# Designing a minibinder for a heme NO-binding domain

The target is a heme NO-binding domain-containing protein from Stappiaceae, possibly shown as a single domain. The site is formed mainly by helices and loops, and mixes hydrophobic, polar and charged side chains.

Target sequence: MKGIVFNEFFSLVDEAFGAEVTEKIIVDAELANDGAYTGVGNYDTAEMVRLVKCLHAETNVPVADLLQTFGKHLLGIFKAGHTAYFESCKSLFEFVRSVEDQIHVDVLKLYPDAELPHLTATQVSSDELSLVYRSSRRMADLAEGLLWGAIDHYGETIELTRTELPDVDGDQCAQFTLVRR

Starting 64-residue binder: MKTKKEILKDFLKLFKDSNSSVVLYPEDGDGDYEFNEEAFEELYEEFEKDPKKFLEDYYWEILQ

The two are predicted to dock like this:
Amino acid sequence: MKGIVFNEFFSLVDEAFGAEVTEKIIVDAELANDGAYTGVGNYDTAEMVRLVKCLHAETNVPVADLLQTFGKHLLGIFKAGHTAYFESCKSLFEFVRSVEDQIHVDVLKLYPDAELPHLTATQVSSDELSLVYRSSRRMADLAEGLLWGAIDHYGETIELTRTELPDVDGDQCAQFTLVRR
Amino acid sequence: MKTKKEILKDFLKLFKDSNSSVVLYPEDGDGDYEFNEEAFEELYEEFEKDPKKFLEDYYWEILQ
């Protein structure tokens, strides 16, 4: 996970809860670098998990809500960095299918050992998309936040619901149902 | 069957207004881009040395 992700997380925590909460969670998470992330550096996802757990302990906000709020913020960053790609997709459903069918396929061809979430998109009807998430990172709440951010970007009226699925080989599985109204 | 070079070119065109701008020249911003082949070959050499590092450094957002 890139250091810029951690720095954006700290900025969001500062804004929502104040600098004292940010300082507290950095101390409590027992980070090897004491919260000093370089934007281009690579860091263990476990450090983000610890930070979010500490934030929950400090604020009593559920971990799911913290991750979903952060995921929505991250989509804004992805959009700002990749505007042409986001504009090339003309609907939310086109975007969601493109991530699996185009981006992840090409990344795996270029780097076969990439640890990407597995996304299986099924067009149930013209107005309904089913997305099955599977990942060893167990970040379905973050993925849900990213989906909410994408819904906002395309400006469509989308009902998003989530169904938990049984784990597969220790990987978290969830089904996201996206219904256009 | 596409080569790694062809796959990397297709990938860079997908993100043409981002980190790919080093090797792509937009004409009028209407979506047509041309490769600087010399700059692309230098970029491909960097990619080939360490594909993981290349993708993490320039395209980290899509690895999340």
């Amino acid at each position: 996970m890139k250091g810029i992700v951690f720095n954006e997380f700290f900025s969001l925590v500062d804004e929502a809860f104040g600098a004292e909460v940010t300082e507290k969670i950095i101390v409590d998470a027992e980070l090897a670098n004491d919260g000093a992330y370089t934007g281009v550096g690579n860091y263990d996802t476990a450090e983000m998990v610890r930070l979010v757990k500490c934030l929950h302990a400090e604020t009593n906000v559920p971990v799911a809500d913290l991750l979903q709020t952060f995921g929505k913020h991250l989509l804004g960053i992805f959009k700002a960095g990749h505007t042409a790609y986001f504009e090339s997709c003309k609907s939310l459903f086109e975007f969601v299918r493109s991530v699996e069918d185009q981006i992840h396929v090409d990344v795996l061809k270029l780097y076969p050992d990439a640890e990407l979430p597995h996304l299986t998109a099924t067009q149930v009807s013209s107005d309904e998309l089913s997305l099955v998430y599977r990942s060893s990172r167990r970040m379905a709440d973050l993925a849900e936040g990213l989906l909410w951010g994408a819904i906002d970007h395309y400006g469509e009226t989308i009902e998003l619901t989530r169904t938990e699925l049984p784990d597969v080989d220790g990987d978290q599985c969830a089904q996201f149902t996206l219904v256009r109204r | 069957m596409k080569t790694k070079k062809e796959i990397l070119k297709d990938f860079l065109k997908l993100f043409k207004d981002s980190n790919s701008s080093v090797v792509l020249y937009p004409e009028d911003g209407d979506g047509d881009y041309e490769f600087n082949e010399e700059a692309f070959e230098e970029l491909y050499e960097e990619f080939e040395k360490d594909p993981k590092k290349f993708l993490e450094d320039y395209y980290w957002e899509i690895l999340q």

All structures and binding effects here are computed, not measured. Substitutions are always in the binder, and each trial builds on, and is compared with, the best design so far.

## Trial 1

Q: The starting binder has no reliable placement on the target, so its loop residues D32 and Y33 have no known partners. What do D32N and Y33K do?

A: Predicted affinity is about the same. Removing an acid and trading a ring for a positive charge leaves the placement uncertain, and the starting design stays.

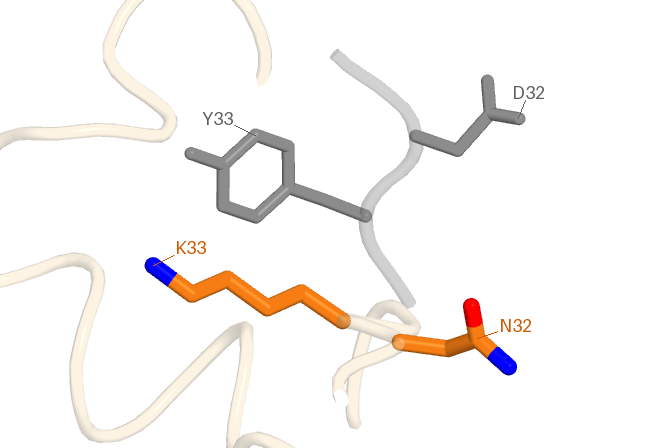
D32N and Y33K, overlaid with no target residue nearby; close-ups show old side chains gray, new ones orange and target residues blue. These views use one predicted model apiece and draw its polar contacts as dashes; a bond that most other predictions lack is treated as absent in the text.

## Trial 2

Q: What about I62V in helix 3 and Q64H in the terminal loop, both positions without established contacts?

A: Computed binding holds level. The smaller valine and the histidine ring yield no dependable pose, and neither is kept.

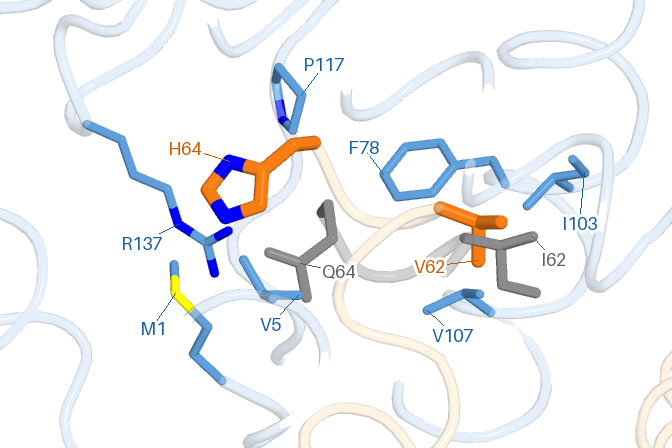
I62V and Q64H with target F78, I103, V107 and R137.

## Trial 3

Q: I7 in helix 1 and W60 in helix 3 also lack known partners. How do I7K and W60E fare?

A: The pair comes out behind in the prediction. The pose remains unresolved, though charging two hydrophobic positions may cost useful packing.

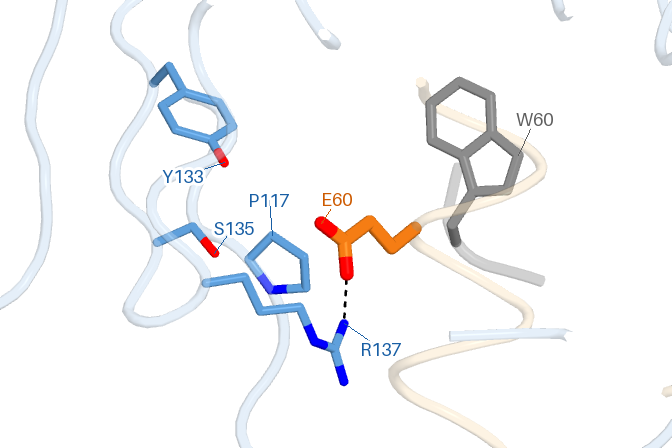
W60E, overlaid, with target P117, Y133 and R137.

## Trial 4

Q: What if the same tryptophan stays aromatic, through W60F?

A: The predicted effect is neutral. The smaller ring brings no reliable contacts, so W60 remains.

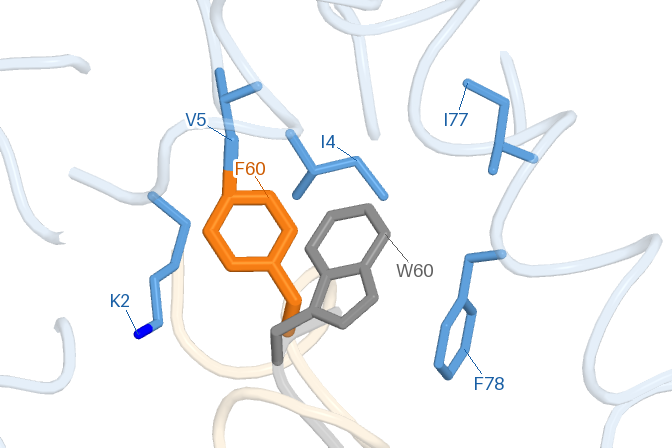
W60F with target K2, V5 and F78.

## Trial 5

Q: What follows from K52L and E56T, which remove opposite charges with no known target partners from helix 3?

A: Predicted affinity falls, and the pose is still uncertain. The original residues sit about a turn apart and might stabilize the helix by pairing.

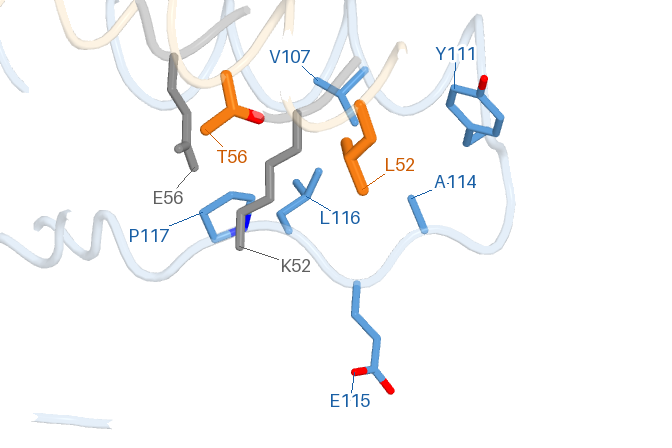
K52L and E56T, overlaid, with target Y111, E115 and L116.

## Trial 6

Q: F47 in helix 2 has no established target contact. What does F47R do?

A: The variant is predicted to bind more weakly. No trustworthy pose explains why, but arginine may be a poor replacement for the ring's hydrophobic packing.

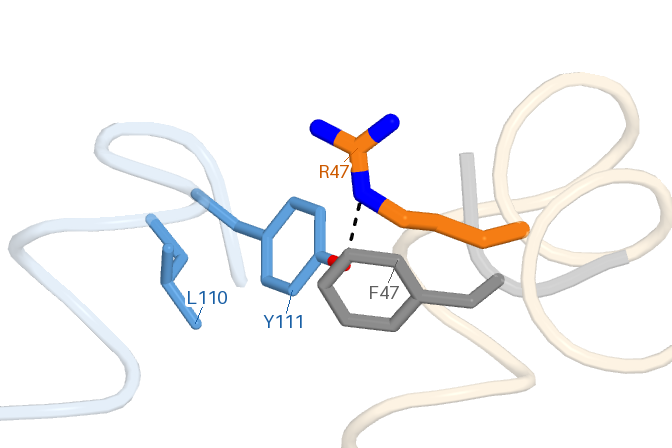
F47R, overlaid, with target L110 and Y111.

## Trial 7

Q: How do L8M in helix 1 and I62R in helix 3, again without known partners, affect the design?

A: Computed binding goes down. With the placement still unclear, the flexible methionine, the new charge or both could be responsible.

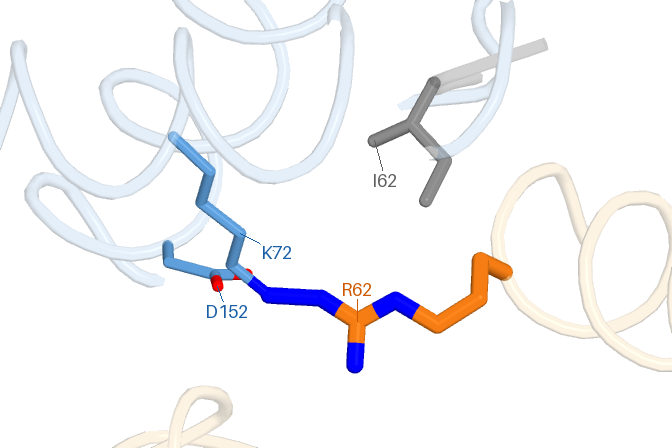
I62R, overlaid, with target K72 and D152.

## Trial 8

Q: L55 and I62 lie two turns apart on helix 3, with no defined contacts. What do L55F and I62F bring?

A: The pair comes out ahead in the prediction, and both are carried forward. A confident pose appears, with F55 against target V107, L110 and Y111. F62 rests on target H82, Y85 and I103, and its backbone hydrogen-bonds to H104. The broad rings probably anchor the helix on these largely hydrophobic patches, though their contributions cannot be separated.

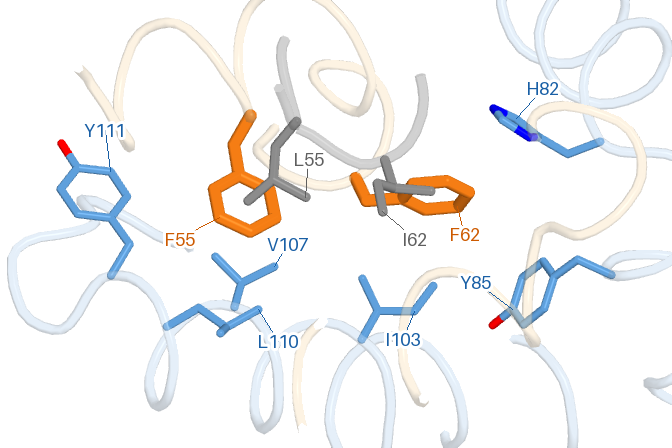
L55F and I62F with target H82, Y85, I103, V107, L110 and Y111.

## Trial 9

Q: Binder K4 in helix 1 lies against target L110, and binder F55 covers target V107, L110 and Y111. What happens with K4L and F55Y?

A: The predicted effect is negative, and the pose becomes unreliable. Tyrosine's hydroxyl may suit the hydrophobic patch poorly, or the lysine may be missed.

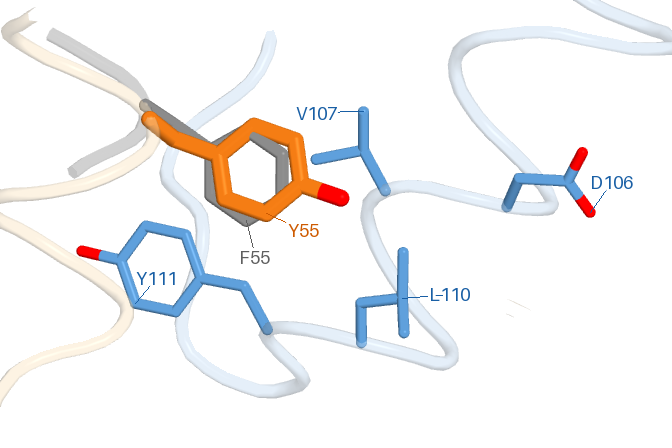
F55Y with target D106, V107, L110 and Y111.

## Trial 10

Q: In helix 3, E56 has no persistent partner and D57 grazes target K2 and N42. What do E56D and D57G do?

A: Predicted affinity falls sharply, and the binder loses its defined placement. Glycine and aspartate both favor helices less than the residues they replace, so the segment between F55 and F62 may loosen.

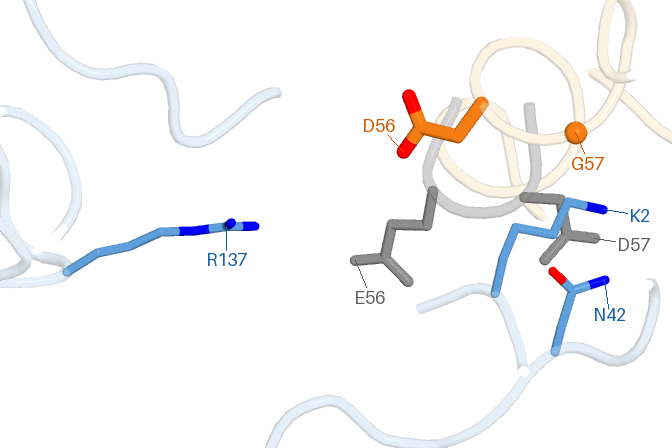
E56D and D57G, overlaid on the earlier pose, with target K2, N42 and R137.

## Trial 11

Q: Binder L63 in helix 3 leans on target L116, and its backbone hydrogen-bonds to target R137. How does L63V compare?

A: Computed binding is essentially unchanged, and L63 stays. Valine still reaches L116 but loses the hydrogen bond, suggesting some tolerance here.

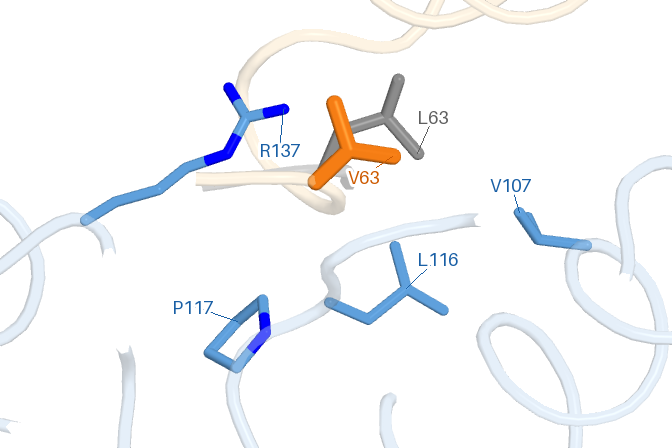
L63V with target L116, P117 and R137.

## Trial 12

Q: L14 in helix 1 brushes target Y85 and Q102, while P51 in helix 3 brushes target Y111. What about L14V and P51I?

A: The variant is predicted to bind much more weakly, with no dependable pose. Such light contacts hardly explain the loss; the β-branched replacements may disturb the binder's own helices.

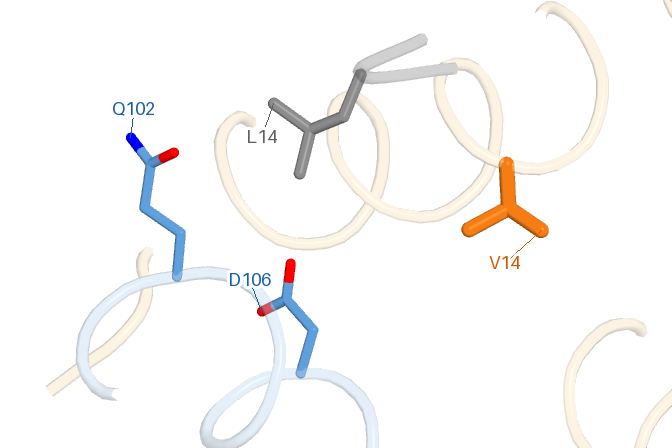
L14V, overlaid on the earlier pose, with target Q102 and D106.

## Trial 13

Q: Binder E56 has no lasting target contact. What does neutralizing it with E56Q do?

A: The prediction is a tie, so E56 stays. Glutamine only skims target K2 and N42, and the charge seems dispensable in this design.

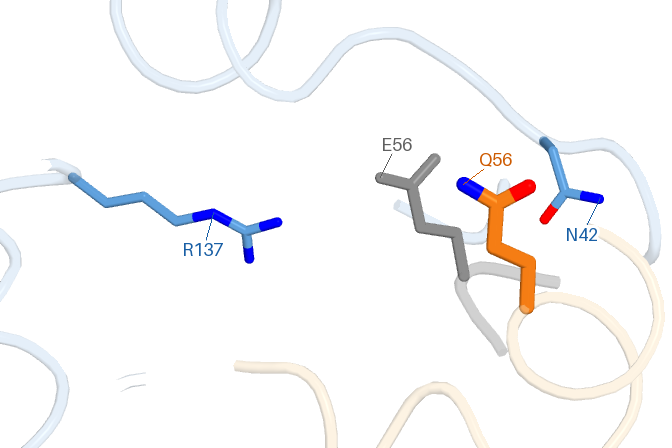
E56Q with target N42 and R137.

## Trial 14

Q: What if E56Q comes with K4F, replacing the lysine that touches target L110?

A: Computed binding goes down steeply, and the pose is lost. Since E56Q alone is neutral, K4F is the likelier cause. Along with trial 9, this suggests that position 4 favors lysine over hydrophobic residues.

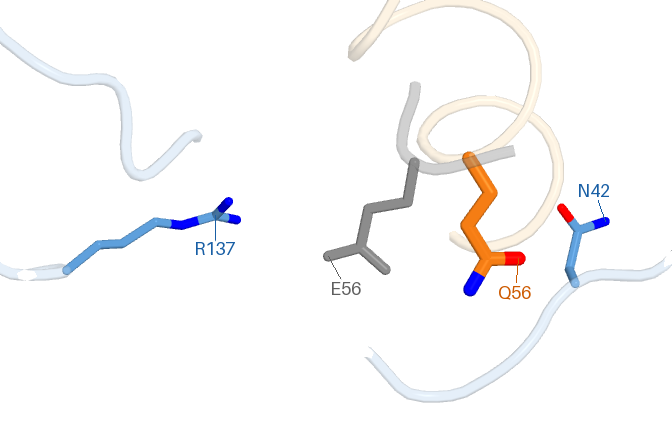
E56Q, overlaid on the earlier pose, with target N42 and R137.

## Trial 15

Q: Binder E61 in helix 3 contacts target F78 and hydrogen-bonds to H82, while terminal Q64 grazes target P117 and R137. What do E61P and Q64F do?

A: Predicted affinity rises, and both are kept. P61 retains F78 but gives up H82. F64 settles against target R137, M139 and L142, with a backbone hydrogen bond to Y133. Covering this hydrophobic surface plausibly helps, though either substitution could drive the gain.

Other contacts shift too. Binder F62 moves from target H82 to F78, binder S18 meets H82, and binder L14 forms a backbone hydrogen bond with target Y85. Binder W60 and L63 leave target F78 and L116, respectively.

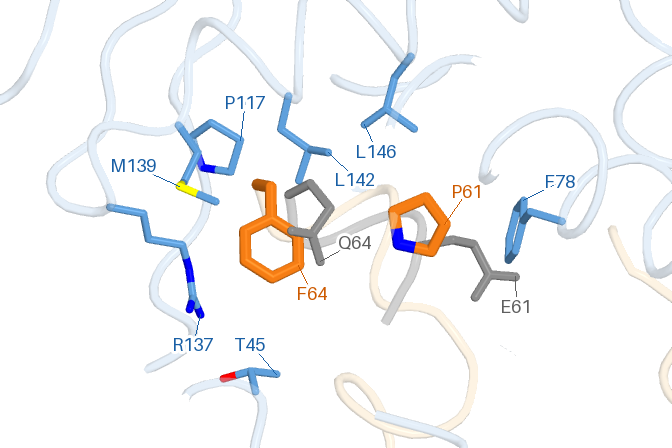
E61P and Q64F with target F78, R137, M139 and L142.

## Trial 16

Q: S20 sits in a binder loop without a regular target partner. How does S20E fare?

A: The predicted effect is positive, and E20 is retained. It finds no steady partner either, although binder E56 now touches target T45. The contacts do not clearly explain the gain.

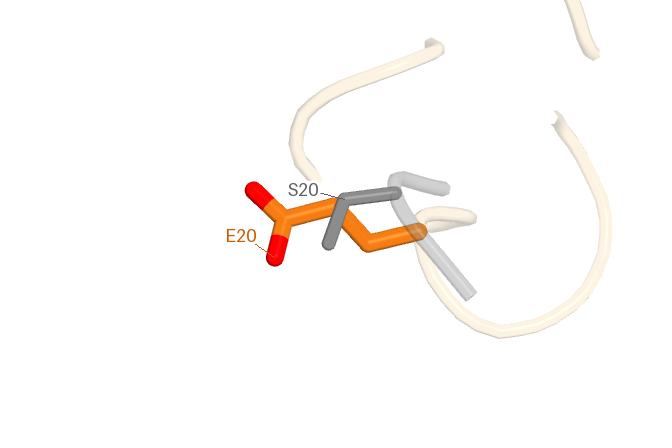
S20E, with no target residue close enough to draw.

## Trial 17

Q: I7 in helix 1 rests on target K109 and L110, and loop residue K16 on target A84. What follows from I7L and K16P?

A: The design is predicted to bind more tightly, and both are kept. Each new residue has the same partners as before. Binder F11 and L14 gain packing on target L110 and Y85, respectively, and binder E56 forms a salt bridge with target R137. The L14–Y85 and S18–H82 hydrogen bonds disappear. Leucine may steady the helix and proline stiffen the loop, but neither is tested alone.

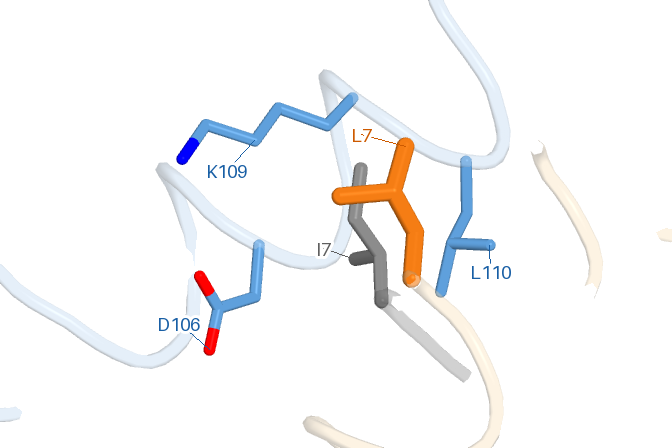
I7L with target D106, K109 and L110.

## What this target wants

The best design overall carries I7L, K16P, S20E, L55F, E61P, I62F and Q64F. It has a confidently modelled interface and comes out far ahead of the start in the prediction.

Final sequence: MKTKKELLKDFLKLFPDSNESVVLYPEDGDGDYEFNEEAFEELYEEFEKDPKKFFEDYYWPFLF

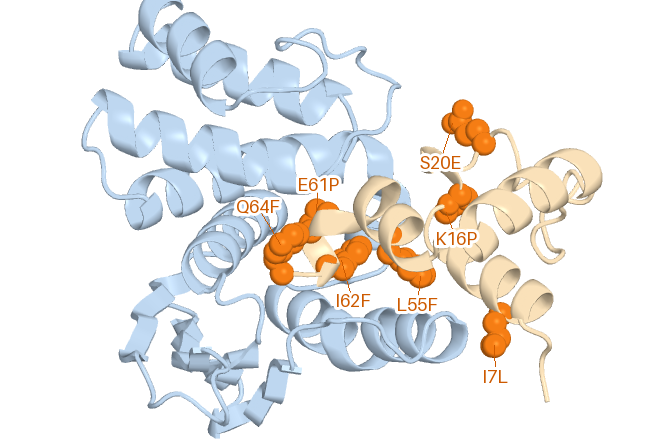
The final complex, with the target pale blue, the binder pale orange and substituted side chains as orange spheres.

The predictions favor aromatic anchors along the binder's last helix and tail. F55 covers target V107, L110 and Y111; F62 meets target F78, Y85, F95, V99 and I103; and F64 lies on target R137, M139 and L142. Between them, binder W60 and P61 add hydrophobic contact around target L74, F78 and L146.

Binder L7, L8, F11, L14 and F15 supply another nonpolar face, spanning target Y85, I103, V107 and L110, while P16 rests on target A84. Polar groups complete the fit: binder D17 hydrogen-bonds to the backbone of target T83 and A84, binder D57 to that of target M1, and binder E56 pairs with target R137. Glutamate is favored at binder position 20, for unclear reasons.

The predictions argue against arginine at binder position 47 and hydrophobic replacements for K4. With less certainty, because these were tried in pairs, they also disfavor charges at 7, 60 and 62, a hydroxyl on ring 55, glycine at 57, and β-branched residues at 14, 51 and 56.